Target, a DUF3368 domain-containing protein from Hydrogenothermaceae (possibly one domain of it): MRKVVSNTTPILSFIKLNRIDILEKIYERILIPEAVFGEIQEGKNKYYIDISKEPWIEILKVENRKILEQLEKELDKGEAEAIALSLELPADLLLIDEKLGRRIAEEKGIKISGTIGILIKAKKQGIIKEVKPFIYELIEKGNYYEESFIKLILQHTGEM

Starting binder, a 120-residue nanobody: DVQLVESGGGLVQPGGSLRLSCAASGDDPVFISMGWYRQAPGKQRELVATITLDGSTNYADSVKGRFTISRDNAKNTVYLQMNSLRPEDTAVYYCNAKEFGAQGDITDYWGQGTLVTVSS

Co-folded model of the target and the binder:
Amino acid sequence: MRKVVSNTTPILSFIKLNRIDILEKIYERILIPEAVFGEIQEGKNKYYIDISKEPWIEILKVENRKILEQLEKELDKGEAEAIALSLELPADLLLIDEKLGRRIAEEKGIKISGTIGILIKAKKQGIIKEVKPFIYELIEKGNYYEESFIKLILQHTGEM
Amino acid sequence: DVQLVESGGGLVQPGGSLRLSCAASGDDPVFISMGWYRQAPGKQRELVATITLDGSTNYADSVKGRFTISRDNAKNTVYLQMNSLRPEDTAVYYCNAKEFGAQGDITDYWGQGTLVTVSS
């Protein structure tokens, strides 16, 4: 069906919100490469959950080592595997927040989204009523967003 | 691979009405806001109306009370109901939609335009 791959940061953001259910409700199934799984599980701290217990998250191995090796020259292992897996399947969508990773994915023709786009989609689908409280919770929990960008988002959602 | 396609333009007499539609094609785009702009010959493109994801609207002063913007989020479609049309409303009308990404990623999508002519 629809193949949605995720990098580490979008999943961690929804773990911080205690709302990984949003990802399941929107995408039904998310595919992550082994490196992304390892990064999520390695980060045992305040916001840890064991994502191996989520049957809607599937862990896949990247088979194309040549492409992976090229990507690793510029990207960390999680990003490189997420992009490589997206090319290999191919993925219908890649969830990724990092600027360089997003640019490289787009150059390779991969459709992308990220944490803010997911929240906007959740609001559009009626899964959440407002984006504003989620953005501020992420800021409290260590995410950084430019204030002018937050204002622009909220103006266009109608929450300002 | 998002494309916006306007329709509903045409020739109408002063005082008449038209309804413009703009449908998005592509793989499940998520637009945060949508709007209508217009450009008359020899003039700069100007804002006509915008609508937020929540449905809040903003209108140029020149069209307030005569034009109504609305959207159907399920169909990714935005509409402009134009009533009490005047010759000065003659322009090519362009659909706009915004998609927001992670941080600072804003993509504007524009349609090709639909001509509205108001003439006796």
């Amino acid at each position: 069906m629809r193949k949605v791959v995720s990098n580490t940061t979008p999943i961690l953001s929804f773990i911080k919100l205690n709302r990984i259910d949003i990802l399941e409700k929107i995408y039904e199934r998310i595919l992550i490469p082994e490196a992304v799984f390892g990064e999520i599980q390695e980060g045992k701290n305040k916001y840890y959950i064991d994502i191996s217990k989520e049957p809607w998250i599937e862990i896949l191995k990247v088979e194309n080592r040549k492409i992976l090796e090229q990507l690793e020259k510029e990207l960390d292992k999680g990003e490189a595997e997420a992009i490589a897996l997206s090319l290999e399947l191919p993925a219908d969508l890649l969830l990724i927040d990092e600027k360089l990773g997003r640019r490289i994915a787009e150059e390779k023709g991969i459709k992308i989204s990220g944490t803010i786009g997911i929240l906007i989609k959740a609001k559009k689908q009626g899964i959440i009523k407002e984006v504003k409280p989620f953005i501020y919770e992420l800021i409290e929990k260590g995410n950084y967003y430019e204030e002018s960008f937050i204002k622009l988002i909220l103006q266009h959602t109608g929450e300002m | 691979d998002v494309q916006l396609v306007e329709s509903g333009g045409g020739l109408v007499q002063p005082g008449g009405s038209l309804r413009l539609s703009c449908a998005a094609s592509g793989d499940d785009p998520v637009f945060i806001s949508m709007g209508w702009y217009r450009q008359a010959p020899g003039k700069q493109r100007e804002l006509v109306a915008t609508i937020t994801l929540d449905g809040s609207t903003n209108y140029a002063d020149s069209v307030k009370g005569r034009f109504t913007i609305s959207r159907d989020n399920a169909k990714n479609t935005v509409y402009l109901q134009m009533n009490s049309l005047r010759p000065e409303d003659t322009a090519v009308y362009y659909c706009n939609a915004k998609e927001f990404g992670a941080q600072g990623d804003i993509t504007d999508y524009w349609g090709q335009g639909t001509l509205v002519t108001v003439s006796s």

Every structure and every change in binding described here was computed; nothing was measured at the bench. Both chains are numbered sequentially from their first residue.

The target site is built mainly from three helical stretches. I116, I120, F149, L152 and I153 give it a greasy center, while R102, K121, K123 and K124, with K111 in a nearby loop, make much of its surroundings positive. H156 and T157 lie toward one end, next to the loop residues G158 and E159. In the starting model, the binder's CDR1 put I32 on the greasy center and D28 against target K121. CDR2 lay along K123, K124 and H156 to G158, and CDR3 placed F100 among F149, L152, I153 and H156. Each mutant below was built on the best design so far, called the parent.

The first mutant carried L53F, in CDR2. A large predicted loss followed, so the parent was kept. L53 had packed on target K123, K124 and T157, while its backbone paired with that of H156. With phenylalanine the model no longer settled on a reliable placement, so no new contacts can be read. The ring's extra bulk may have been hard to fit here.

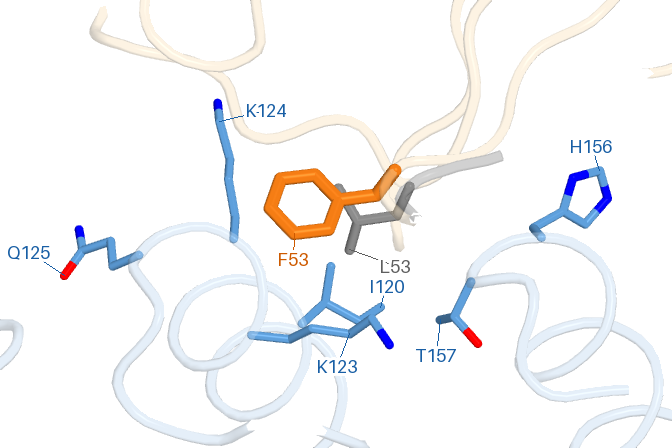
L53F, with the old side chain gray, the new one orange and the target's residues blue, among them K123, K124, H156 and T157; the mutant is laid onto the parent's pose. Only one of the repeated predictions is pictured each time, with dashes for its possible hydrogen bonds; the discussion ignores those that don't recur across predictions.

Next came F100I, in CDR3. The substitution was expected to hurt, plainly though not drastically, and was dropped. F100 had touched target F149, L152, I153 and H156; I100 kept the first three but lost H156. Binder I32 also lost its contacts with I153 and T157, and Q103 its contact with Y145. The smaller, non-aromatic side chain probably covered less of the site.

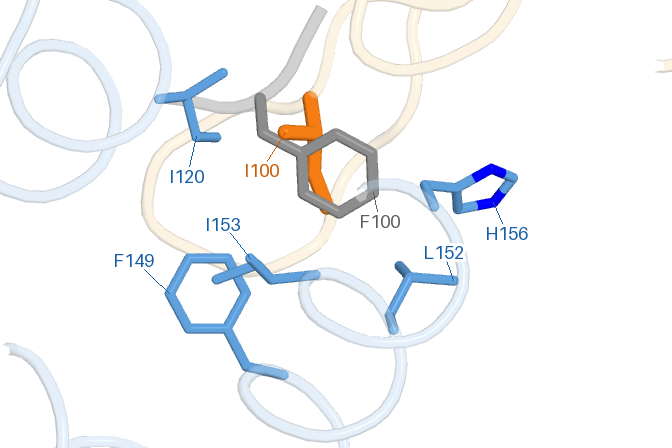
F100I beside target F149, L152, I153 and H156.

The same position was then changed to leucine, F100L. Computed binding went down sharply, and the parent stood. The phenylalanine contacts were those just described, but the leucine version gave no dependable pose to compare them with. Loss of the aromatic ring may again have mattered, though the contacts do not show why leucine fared worse than isoleucine.

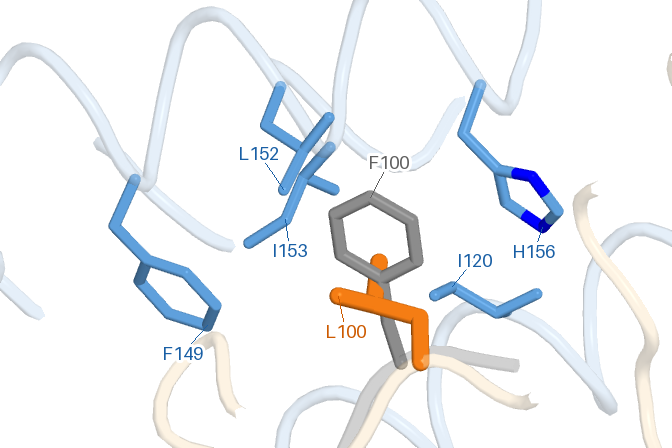
F100L beside target F149, L152, I153 and H156.

I106L was tried at the far end of CDR3. The predicted effect was strongly negative, leaving the parent unchanged. I106 had packed on target F149, and the mutant's position could not be modelled with confidence. The two side chains are equally greasy and differ only in shape, so the contacts give no clear reason for so large a drop.

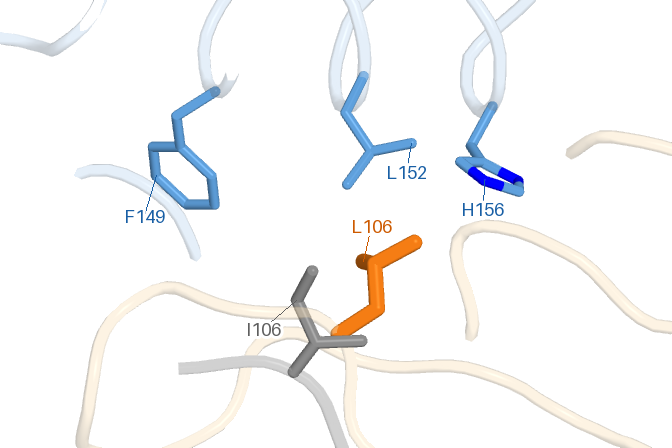
I106L near target F149, L152 and H156, laid onto the parent's pose.

A double mutant combined S56K in CDR2 with A102G in CDR3. It brought a clear predicted gain and became the new parent. S56 had made no lasting contact, and K56 reached target G158 and M160 only lightly. A102 had packed on target R102; G102 instead offered that arginine a hydrogen bond from its backbone. F100 shifted as well, gaining I116, G117 and I120 while giving up L152 and H156, and I32 let go of I153. Because the two substitutions arrived together, neither can be credited alone.

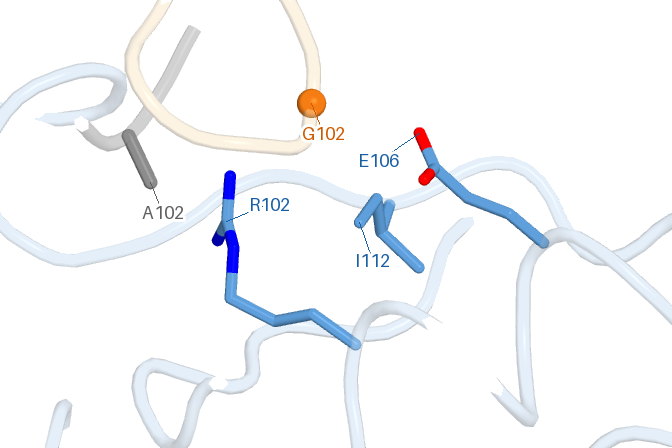
A102G near target R102, E106 and I112, with the old binder laid onto the new pose.

F31L and I32D, neighbors in CDR1, were introduced together. Predicted binding fell heavily, and neither was carried forward. F31 had no steady partner on the target, whereas I32 packed on I120 and H156. No trustworthy pose emerged for the pair. A likely contributor is the negative charge that I32D would set against greasy I120, but F31L was never tested separately.

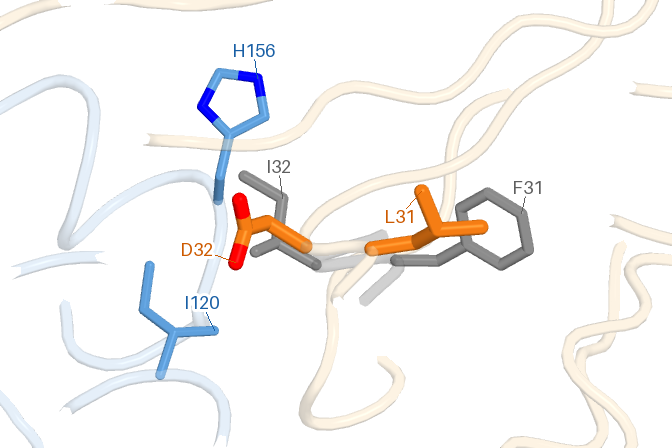
F31L and I32D near target I120 and H156.

The following mutant paired L53R with K56Y, both in CDR2. This was another large loss by prediction, and the parent held. L53 still had its packing on target K123, K124 and T157 and its backbone pairing with H156, while K56 had only its light touch on G158 and M160. The mutant could not be placed reliably. Arginine would bring positive charge toward two lysines, a plausible source of repulsion, though the share due to K56Y is unknown.

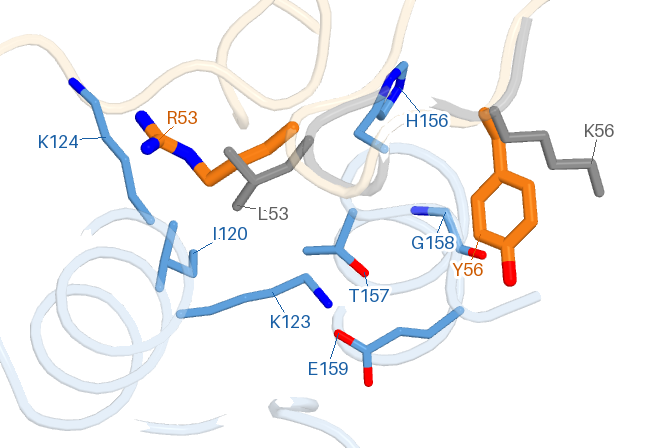
L53R and K56Y near target K123, K124, H156, T157 and G158, laid onto the parent's pose.

V30I in CDR1 was combined with K98R in CDR3. The pair was expected to hurt badly, so both residues reverted. V30 had packed on target I120 and K121, and K98 on H156. Both changes are conservative, one adding a little greasy bulk and the other keeping the positive charge. With no firm pose for the mutant, the contacts explain neither the loss nor which substitution caused it.

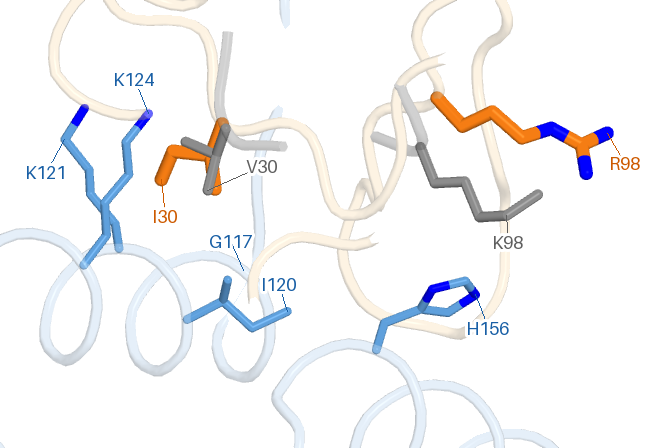
V30I and K98R near target I120, K121, K124 and H156.

Position 53 was revisited with L53Y. Computed binding dropped by a wide margin, and L53 remained. The contacts at stake were the same: packing on target K123, K124 and T157, plus the backbone pairing with H156. Tyrosine left the model without a settled arrangement. Like phenylalanine, it is much bulkier than leucine, which may be the difficulty.

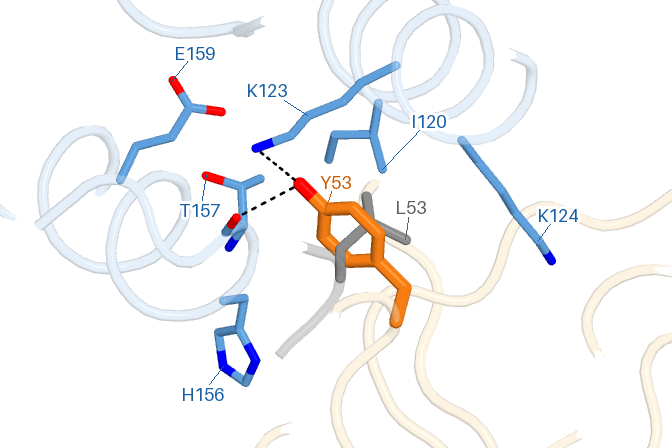
L53Y near target K123, K124, H156 and T157.

D54H changed the adjacent CDR2 residue. The predicted penalty was large, and the parent was retained. D54 had formed a salt bridge with target K123, and its backbone paired with that of T157, all despite the like charge of E159 close by. No confident placement was found for H54. Histidine lacks aspartate's negative charge, so losing the attraction to K123 is a reasonable explanation.

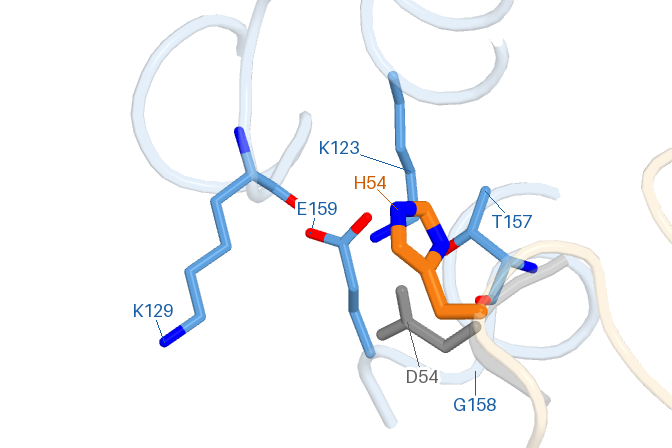
D54H near target K123, T157, G158 and E159, laid onto the parent's pose.

T52I, also in CDR2, replaced a small polar side chain with a greasy one. A steep predicted loss ruled it out. T52 had packed on target H156 and G158, and the pose for I52 was too uncertain to interpret. Nothing in the recorded contacts accounts for the size of the effect.

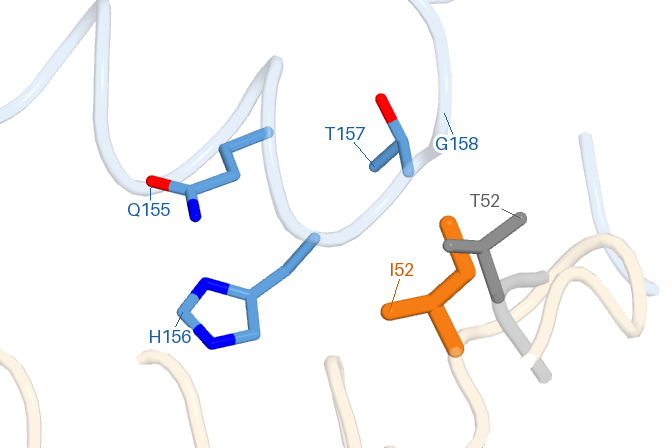
T52I near target Q155, H156, T157 and G158.

T52H was then joined with G102N. The combined effect was strongly negative by prediction, and the parent went on unaltered. T52 had the contacts just named, and the backbone of G102 bonded to target R102. The model gave no reliable view of either new residue. Both replacements are larger than what they replaced, which may have caused crowding, but the pair cannot be separated.

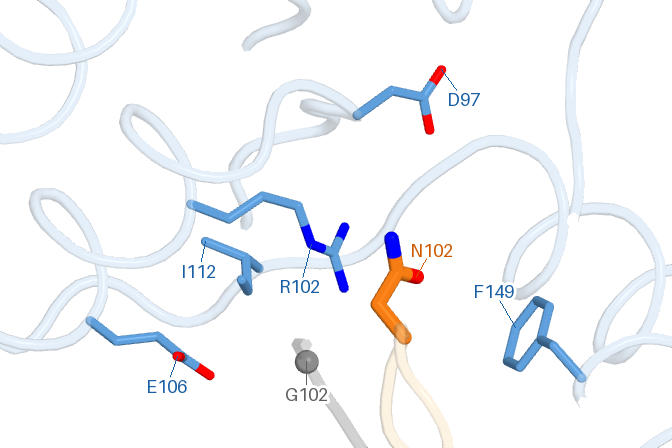
G102N near target R102, E106, I112 and F149, laid onto the parent's pose.

I32L returned to the greasy CDR1 position. It yielded a clear predicted gain and became the parent. L32 packed on target I120 and H156, exactly as I32 had. Elsewhere, the backbone of binder G101 gained a hydrogen bond to target R102, while L53 lost its packing on K124. Leucine suits the greasy surface, but its direct contacts do not show why it should beat isoleucine.

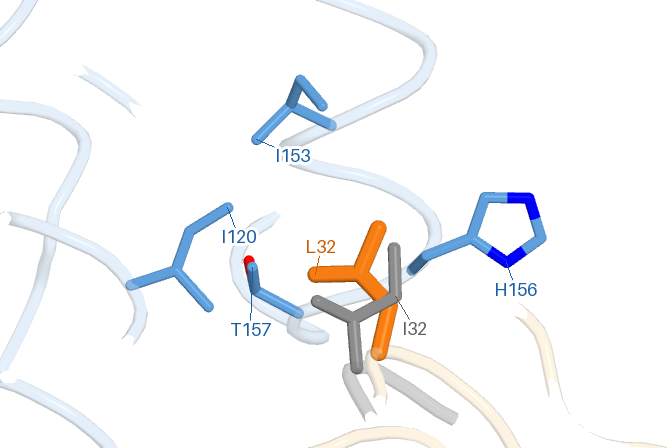
I32L near target I120, I153, H156 and T157.

I106L was tested again, now on the changed parent. This time the predicted effect was essentially nil, and I106 was kept. In this parent I106 packed on target L152; L106 did the same and added H156, while D27 lost its packing on K111. The earlier collapse did not recur, so the result depended on the surrounding design.

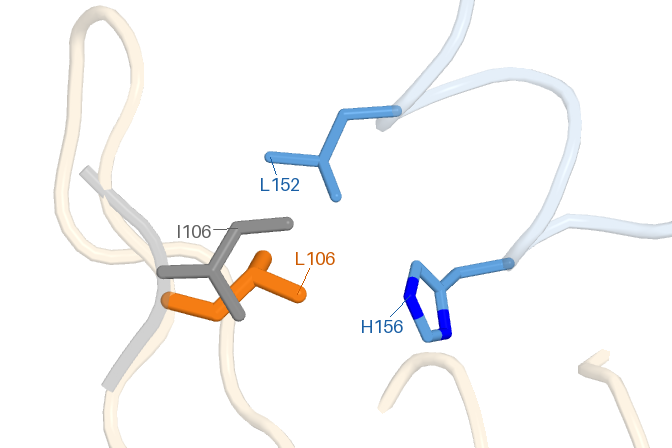
I106L near target L152 and H156.

F100L was also repeated on this parent. Here it was expected to help, clearly enough to be carried forward. F100 had packed on target I116, G117, I120, F149 and I153; L100 kept only the last three. Meanwhile Q103 packed on R102 and formed a hydrogen bond to its backbone, and the backbone bond to R102 passed from G101 to G102. D27 lost its packing on K111. These new R102 contacts may have outweighed the smaller greasy footprint.

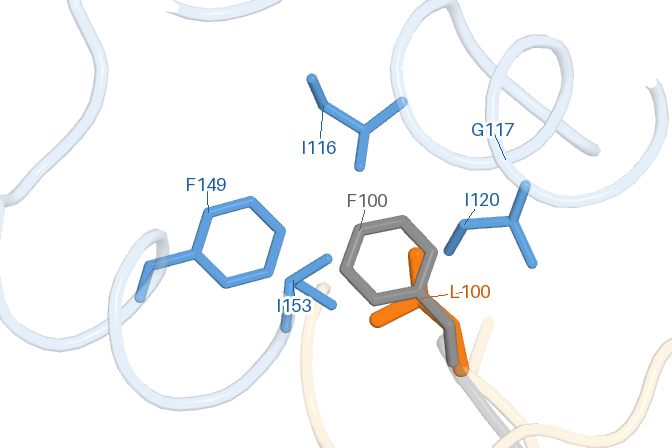
F100L near target I116, G117, I120, F149 and I153.

D27H altered the start of CDR1. Predicted binding fell steeply, and D27 stayed. In the parent, D27 formed salt bridges with target R2 and K111, along with a backbone hydrogen bond to K111. The mutant had no dependable pose. Replacing a negative side chain with one that is mostly neutral probably sacrificed the attraction to those two positive residues.

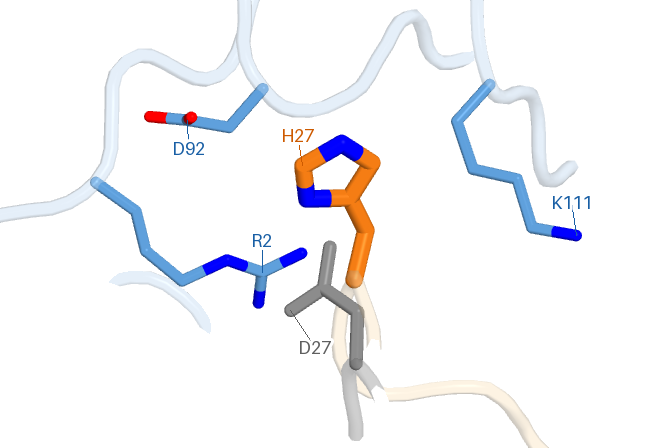
D27H near target R2, D92 and K111.

That was the last mutant. The best design overall is therefore the parent that gained F100L, which differs from the start by I32L, S56K, F100L and A102G. Its predicted improvement over the starting binder is large.

Final binder: DVQLVESGGGLVQPGGSLRLSCAASGDDPVFLSMGWYRQAPGKQRELVATITLDGKTNYADSVKGRFTISRDNAKNTVYLQMNSLRPEDTAVYYCNAKELGGQGDITDYWGQGTLVTVSS

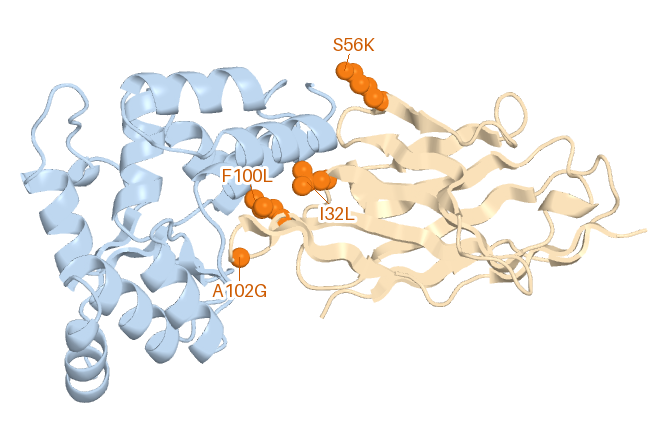
The whole final complex, with the target pale blue, the binder pale orange, and the side chains that differ from the start shown as orange spheres.

What does this target want from a binder? The predictions favor negative charge facing its positive rim: D27 toward R2 and K111, D28 toward R2 and K121, and D54 toward K123. Histidine was costly at both 27 and 54; D28 was never varied. In the greasy center, they favor medium-sized aliphatic side chains, with L32 on I120 and L100 on I120, F149 and I153. Leucine at 100 helped only after other parts of the binder had changed, so its value depends on context, as does the tolerance for leucine at 106.

L53 is best left alone: phenylalanine and tyrosine failed there, as did arginine alongside K56Y. T52 also looks restrictive, since isoleucine failed alone and histidine failed together with G102N. G102, whose backbone bonds to target R102, and K56, whose side chain bonds to the backbone of G158 in the final model, are sensible to keep, though their separate contributions remain unresolved. So do those of V30 and K98, which were changed only as a pair. What to avoid, on this evidence, is extra bulk at 53, lost negative charge at 27 or 54, and, more tentatively, charge at 32. A substitution that fails in one parent may still deserve a second trial in another.